The target is a DUF4847 domain-containing protein from Bacteroidaceae.

Target sequence: MKLDIRKYIRCLLFVLPFLLSSCNQEDDINEIFVSGQWQLVNYYTGIDWNNYNANAKPTYTKPEDLKVINAFSIMFNDDGTVQGNIENGTYSGKWQANAKDRSIRITQIECTVSLSGKNKEFIDKLKNVQFYQGDNIMLRLAPNERTTCMQFRH

Starting minibinder sequence: SQKKLLRTYKKLYKEYKEIQKEFKKIQKEKSIEKTKKLLEKAEDLLDRSKKFLKKAIKEGAIDKILNKTSYLVLYIFSIINQIKIFLAELKEAQ

All structures and binding effects here are computed predictions, not measurements.

Q: I85Y: keep or toss, binding-wise?

A: Toss; predicted binding worsens greatly. Binder Ile85 rests against the target's helical Leu66, Lys67 and Asn70. The mutant cannot be placed reliably on the target, perhaps because tyrosine is too bulky here.

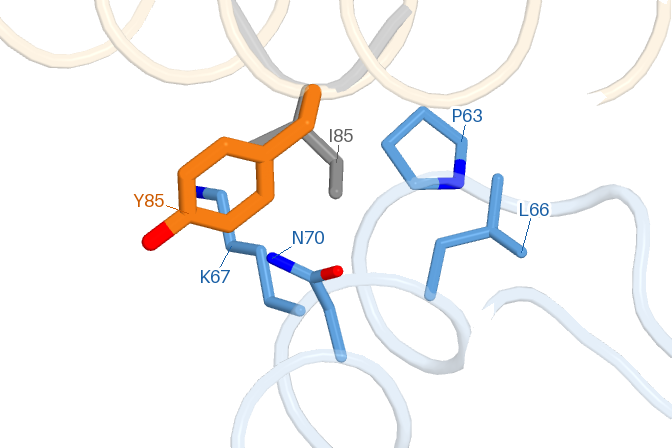
I85Y overlaid on the earlier pose, with the old side chain gray, the new one orange, and target Pro63, Leu66, Lys67 and Asn70 blue. These views use one predicted model apiece and draw its polar contacts as dashes; the description keeps to bonds found in a majority of the models.

Q: How does E89D compare with the running best?

A: It probably matches it, so Glu89 stays. This binder glutamate only grazes target Lys67, whereas aspartate forms a salt bridge with it, to no evident benefit.

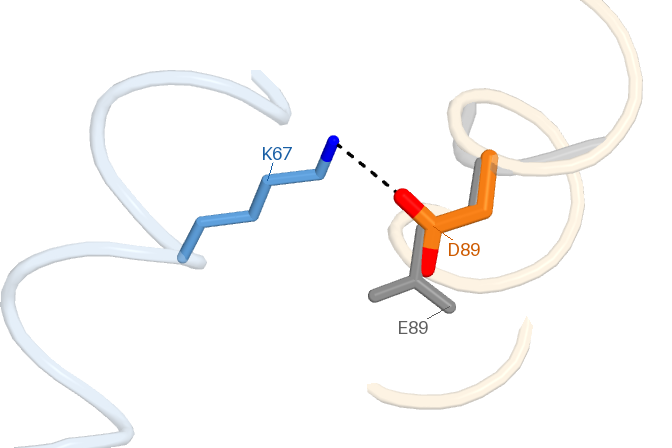
E89D beside target Lys67.

Q: I'm curious: does N81I leave the target bound more firmly?

A: No, less firmly, by prediction. Binder Asn81 hydrogen-bonds to the backbone of target Val41 and touches target Leu66. Isoleucine touches both without that bond, and its branched shape may suit the spot poorly.

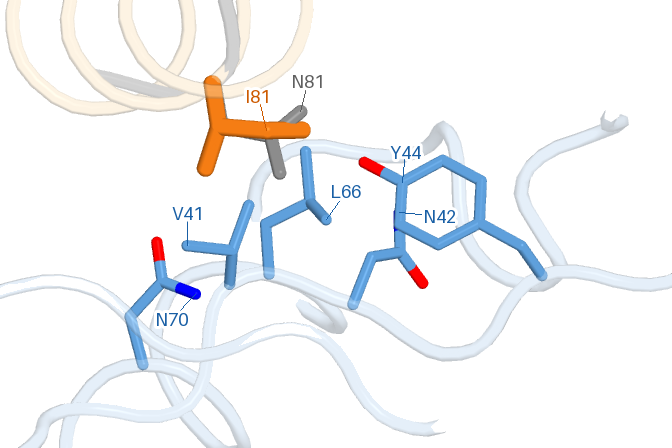
N81I with target Val41, Asn42 and Leu66.

Q: Is the F77R mutant a stronger binder than the running best?

A: No, it is predicted to be equivalent. Binder Phe77 lies against target Tyr44, Ala56 and Pro58. Arginine keeps the Tyr44 contact and hydrogen-bonds to the Ala56 backbone, but binder Lys50 and Lys84 lose their bonds to the target backbone. These changes may cancel out.

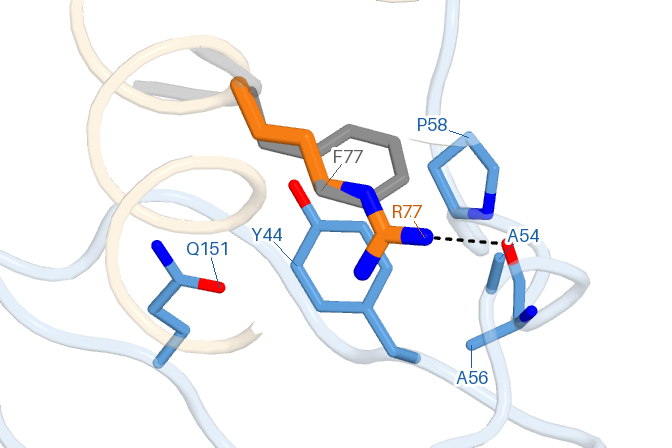
F77R with target Tyr44, Ala56 and Pro58.

Q: Is N67Y a gain, a loss or neutral for binding?

A: Neutral, as modelled. Binder Asn67 skims target Tyr52, while tyrosine settles against it. Binder Phe77 meanwhile loses contact with target Ala56, possibly offsetting that.

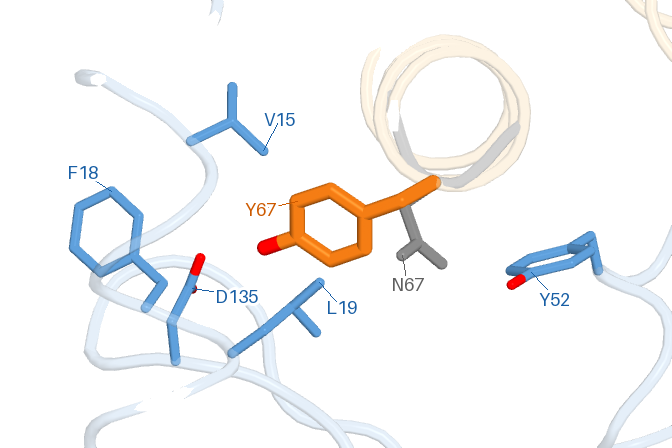
N67Y with target Phe18, Tyr52 and Asp135, the old binder overlaid on the new pose.

Q: I85Q: keep or toss?

A: Toss; computed binding worsens. Glutamine holds none of the isoleucine's contacts with target Leu66, Lys67 and Asn70 steadily, and binder Lys84 loses its bond to the backbone of target Thr61. A flexible polar side chain seems a poor substitute for a compact hydrophobic one.

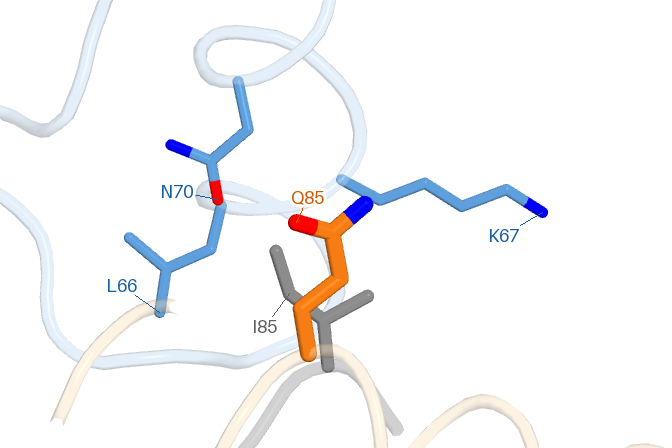
I85Q with target Leu66, Lys67 and Asn70.

Q: How does N81Q fare against the running best?

A: Probably about the same, so the starting design remains the running best. Glutamine preserves the asparagine's bond to the target Val41 backbone and its contact with target Leu66. It adds packing against Val41 and a hydrogen bond to target Asn42, perhaps balanced by binder Lys84 losing its bond to target Thr61.

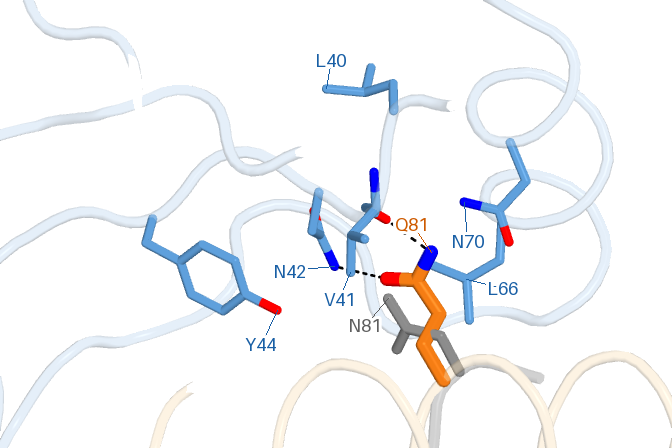
N81Q with target Val41, Asn42 and Leu66.

Q: Do K50Q and L74Y together leave the target bound more firmly?

A: Yes, far more firmly by prediction, and this mutant becomes the running best. Binder Gln50 retains the lysine's hydrogen bond to the target Ala56 backbone. Like leucine, binder Tyr74 lies against target Met138 and Gln151 and bonds to Gln151 through its own backbone, but the contact with target Arg140 goes. These contacts do not explain the gain, and neither mutation can be credited alone.

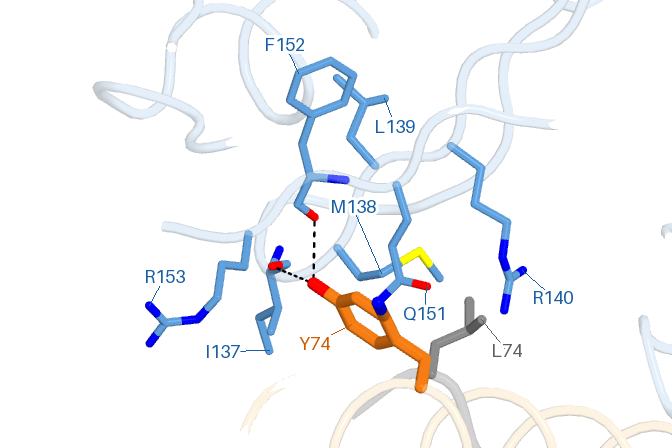
L74Y with target Met138, Arg140 and Gln151.

Q: Is the I85F mutant a stronger binder than the running best?

A: No, it is predicted to be much weaker. Phenylalanine reaches target Lys67 but loses Leu66 and Asn70, although binder Gln50 and Asn81 gain contacts. As with tyrosine, a ring appears to fit this helix surface badly.

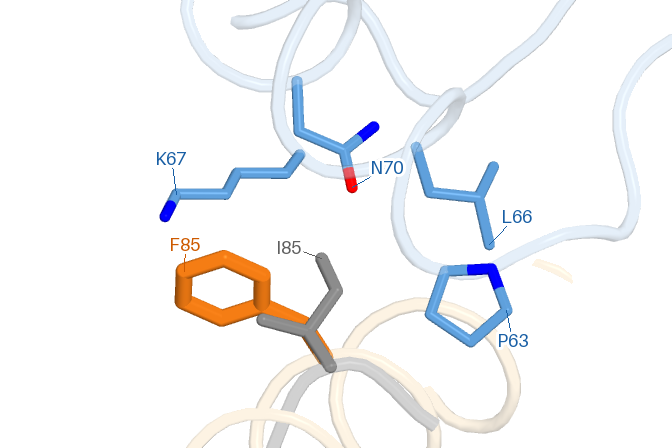
I85F with target Pro63, Leu66, Lys67 and Asn70.

Q: Is the combination of K54E, L66F, Q82F and E89I a gain, a loss or neutral?

A: A large predicted loss. In the running best, binder Lys54 touches target Ala54 and hydrogen-bonds to target Asn55, binder Leu66 meets target Tyr52, binder Gln82 grazes target Arg153, and binder Glu89 forms a salt bridge with target Lys67. The mutant yields no dependable complex, and the responsible mutation is unknown.

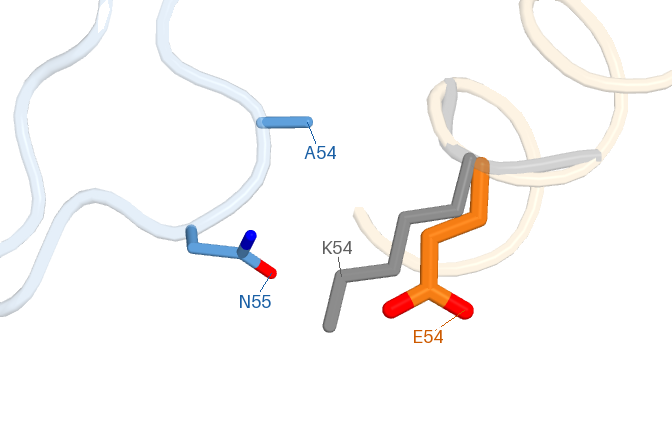
K54E overlaid on the earlier pose, with target Ala54 and Asn55.

Q: K54L, I57F, D63R and F77V together: keep or toss?

A: Toss; expected binding worsens sharply. Binder Lys54, Ile57 and Asp63 hold the target loop around Tyr52 through packing and hydrogen bonds, while binder Phe77 meets target Tyr44 and Pro58. The mutant's placement is uncertain. It may disrupt the hold on that loop, but no single mutation can be blamed.

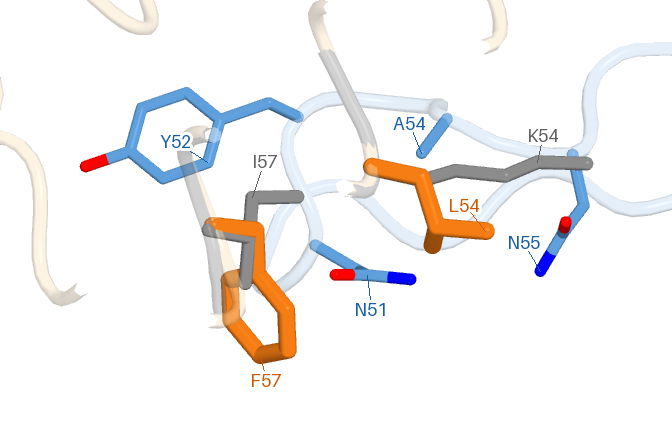
I57F and K54L overlaid on the earlier pose, with target Asn51, Tyr52, Ala54 and Asn55.

Q: How does K84Y compare with the running best?

A: It probably outperforms it, and is carried forward. The lysine's bond to the target Thr61 backbone gives way to tyrosine packing against target Pro63. Aromatic rings often pair well with proline, which may explain the gain, though other contacts shift too: binder Asn81 gains packing against target Val41, and binder Gln50 loses its bond to target Ala56.

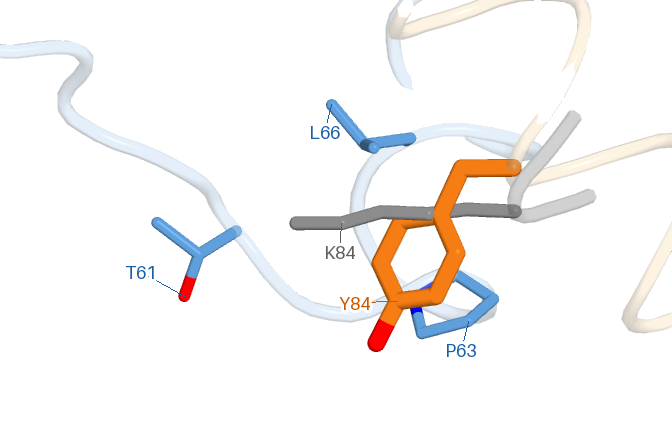
K84Y with target Thr61, Pro63 and Leu66.

Q: I'd appreciate your insight: does L53V leave the target bound more firmly?

A: No, less firmly, as modelled. Binder Leu53 rests on target Ala54, whereas valine only brushes target Tyr52 and Ala54. Binder Lys54 also loses its Ala54 contact. Valine is probably too short to support this loop.

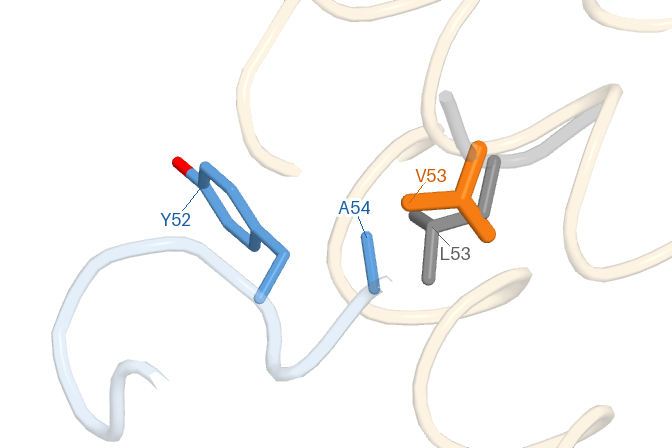
L53V with target Tyr52 and Ala54.

Q: Is the Q50I mutant a stronger binder than the running best?

A: Yes, it is predicted to be stronger, and it takes over. Binder Gln50 only skims target Ala54 and Ala56 by now, and isoleucine merely skims Ala54. The contacts leave the gain unexplained.

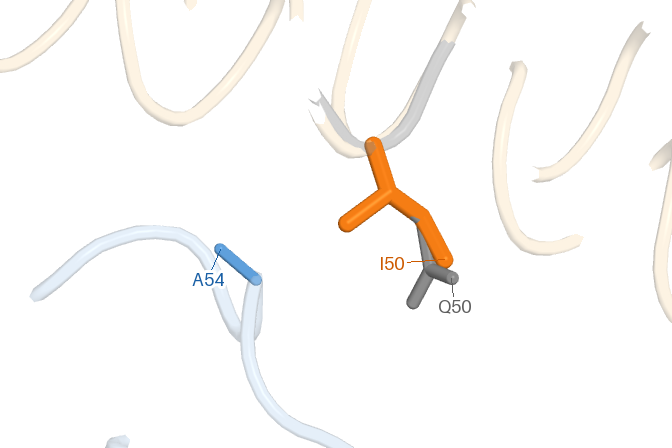
Q50I with target Ala54, the old binder overlaid on the new pose.

Q: Is the combination of K64F, S70D, F77L and E89R a gain, a loss or neutral?

A: A large computed loss. Binder position 64 has no lasting target contact either way. Binder Asp70 trades serine's hydrogen bonds to the target's Tyr52 backbone and Arg140 for bonds to target Asn53 and a salt bridge with Arg140. Binder Leu77 keeps target Tyr44 but loses Ala56, and binder Arg89 hardly reaches target Lys67, possibly through charge repulsion. Binder Asp63 and Tyr71 also lose packing. Together, these losses may outweigh the new polar contacts.

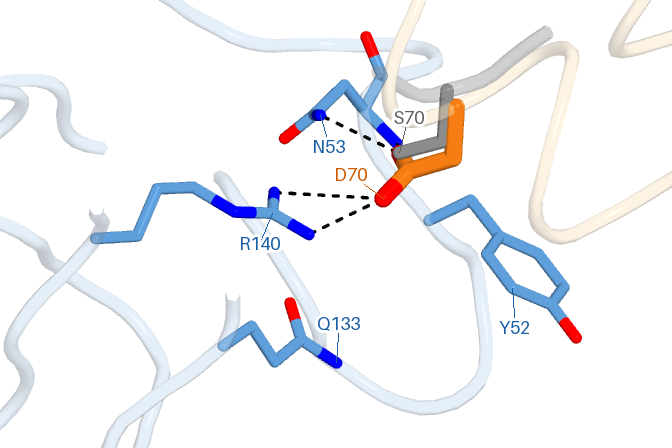
S70D with target Tyr52, Asn53, Gln133 and Arg140.

Q: Y74F, N81A, Y84K and A88L together: keep or toss?

A: Keep; predicted binding improves. Binder Phe74 retains the tyrosine's contacts, by now target Tyr44, Asn53, Met138, Arg140 and Gln151, and adds Ala56. Binder Ala81 gives up target Val41, hydrogen bond included, but still touches target Leu66. The restored binder Lys84 bonds to the target Thr61 backbone and lies along target Pro63 and Leu66. Binder Leu88 extends alanine's contact with Pro63 to target Glu64. Broader packing may be the reason, but the individual contributions are unknown.

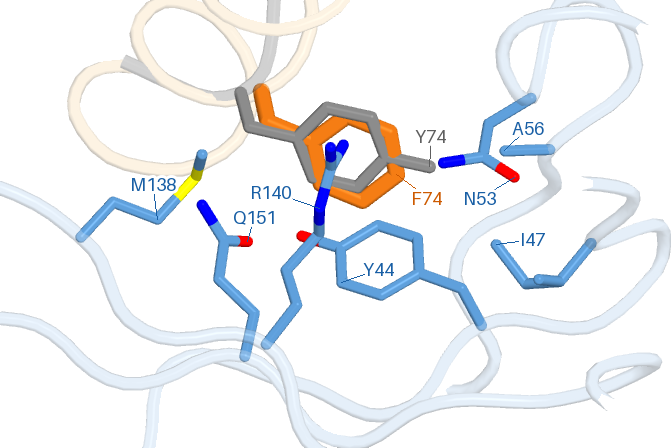
Y74F with target Tyr44, Asn53, Ala56, Met138, Arg140 and Gln151.

Q: Which design ranks highest overall?

A: This last mutant, predicted to bind far better than the start, from which it differs by K50I, L74F, N81A and A88L.

Final sequence: SQKKLLRTYKKLYKEYKEIQKEFKKIQKEKSIEKTKKLLEKAEDLLDRSIKFLKKAIKEGAIDKILNKTSYLVFYIFSIIAQIKIFLLELKEAQ

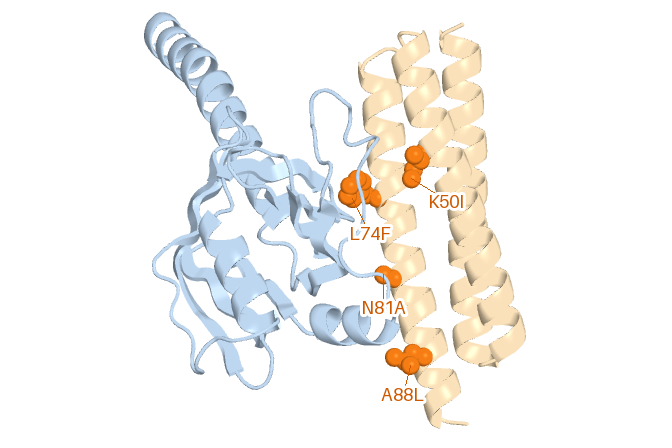
The final complex, with the target pale blue, the binder pale orange and side chains that differ from the start as orange spheres.

Q: What does this target want from a binder?

A: At the target's Tyr52 loop, the predictions favor keeping the binder's hydrophobic Leu53, Ile57 and Leu66 beside the hydrogen-bonding Lys54, Asp63 and Ser70, although only Leu53 is tested alone. The binder's third helix carries most of the interface. In the best design, its aromatic Tyr71, Phe74 and Tyr75 gather around target Met138, and its Phe77 meets target Tyr44, where arginine also serves.

Along the target's Pro63 to Asn70 stretch, the clearest preference is for compact, hydrophobic isoleucine at binder position 85. Nearby, binder Leu88 covers target Pro63, and binder Glu89 and Glu92 pair with target Lys67. At binder position 84, tyrosine beats lysine as a single mutation, though the best design has lysine. Position 81 accepts asparagine, glutamine or, in combination, alanine, and position 50 favors isoleucine over glutamine.

The predictions argue against aromatic rings or glutamine at binder position 85, isoleucine at 81 and valine at 53, and against assuming that an extra hydrogen bond or salt bridge means tighter binding.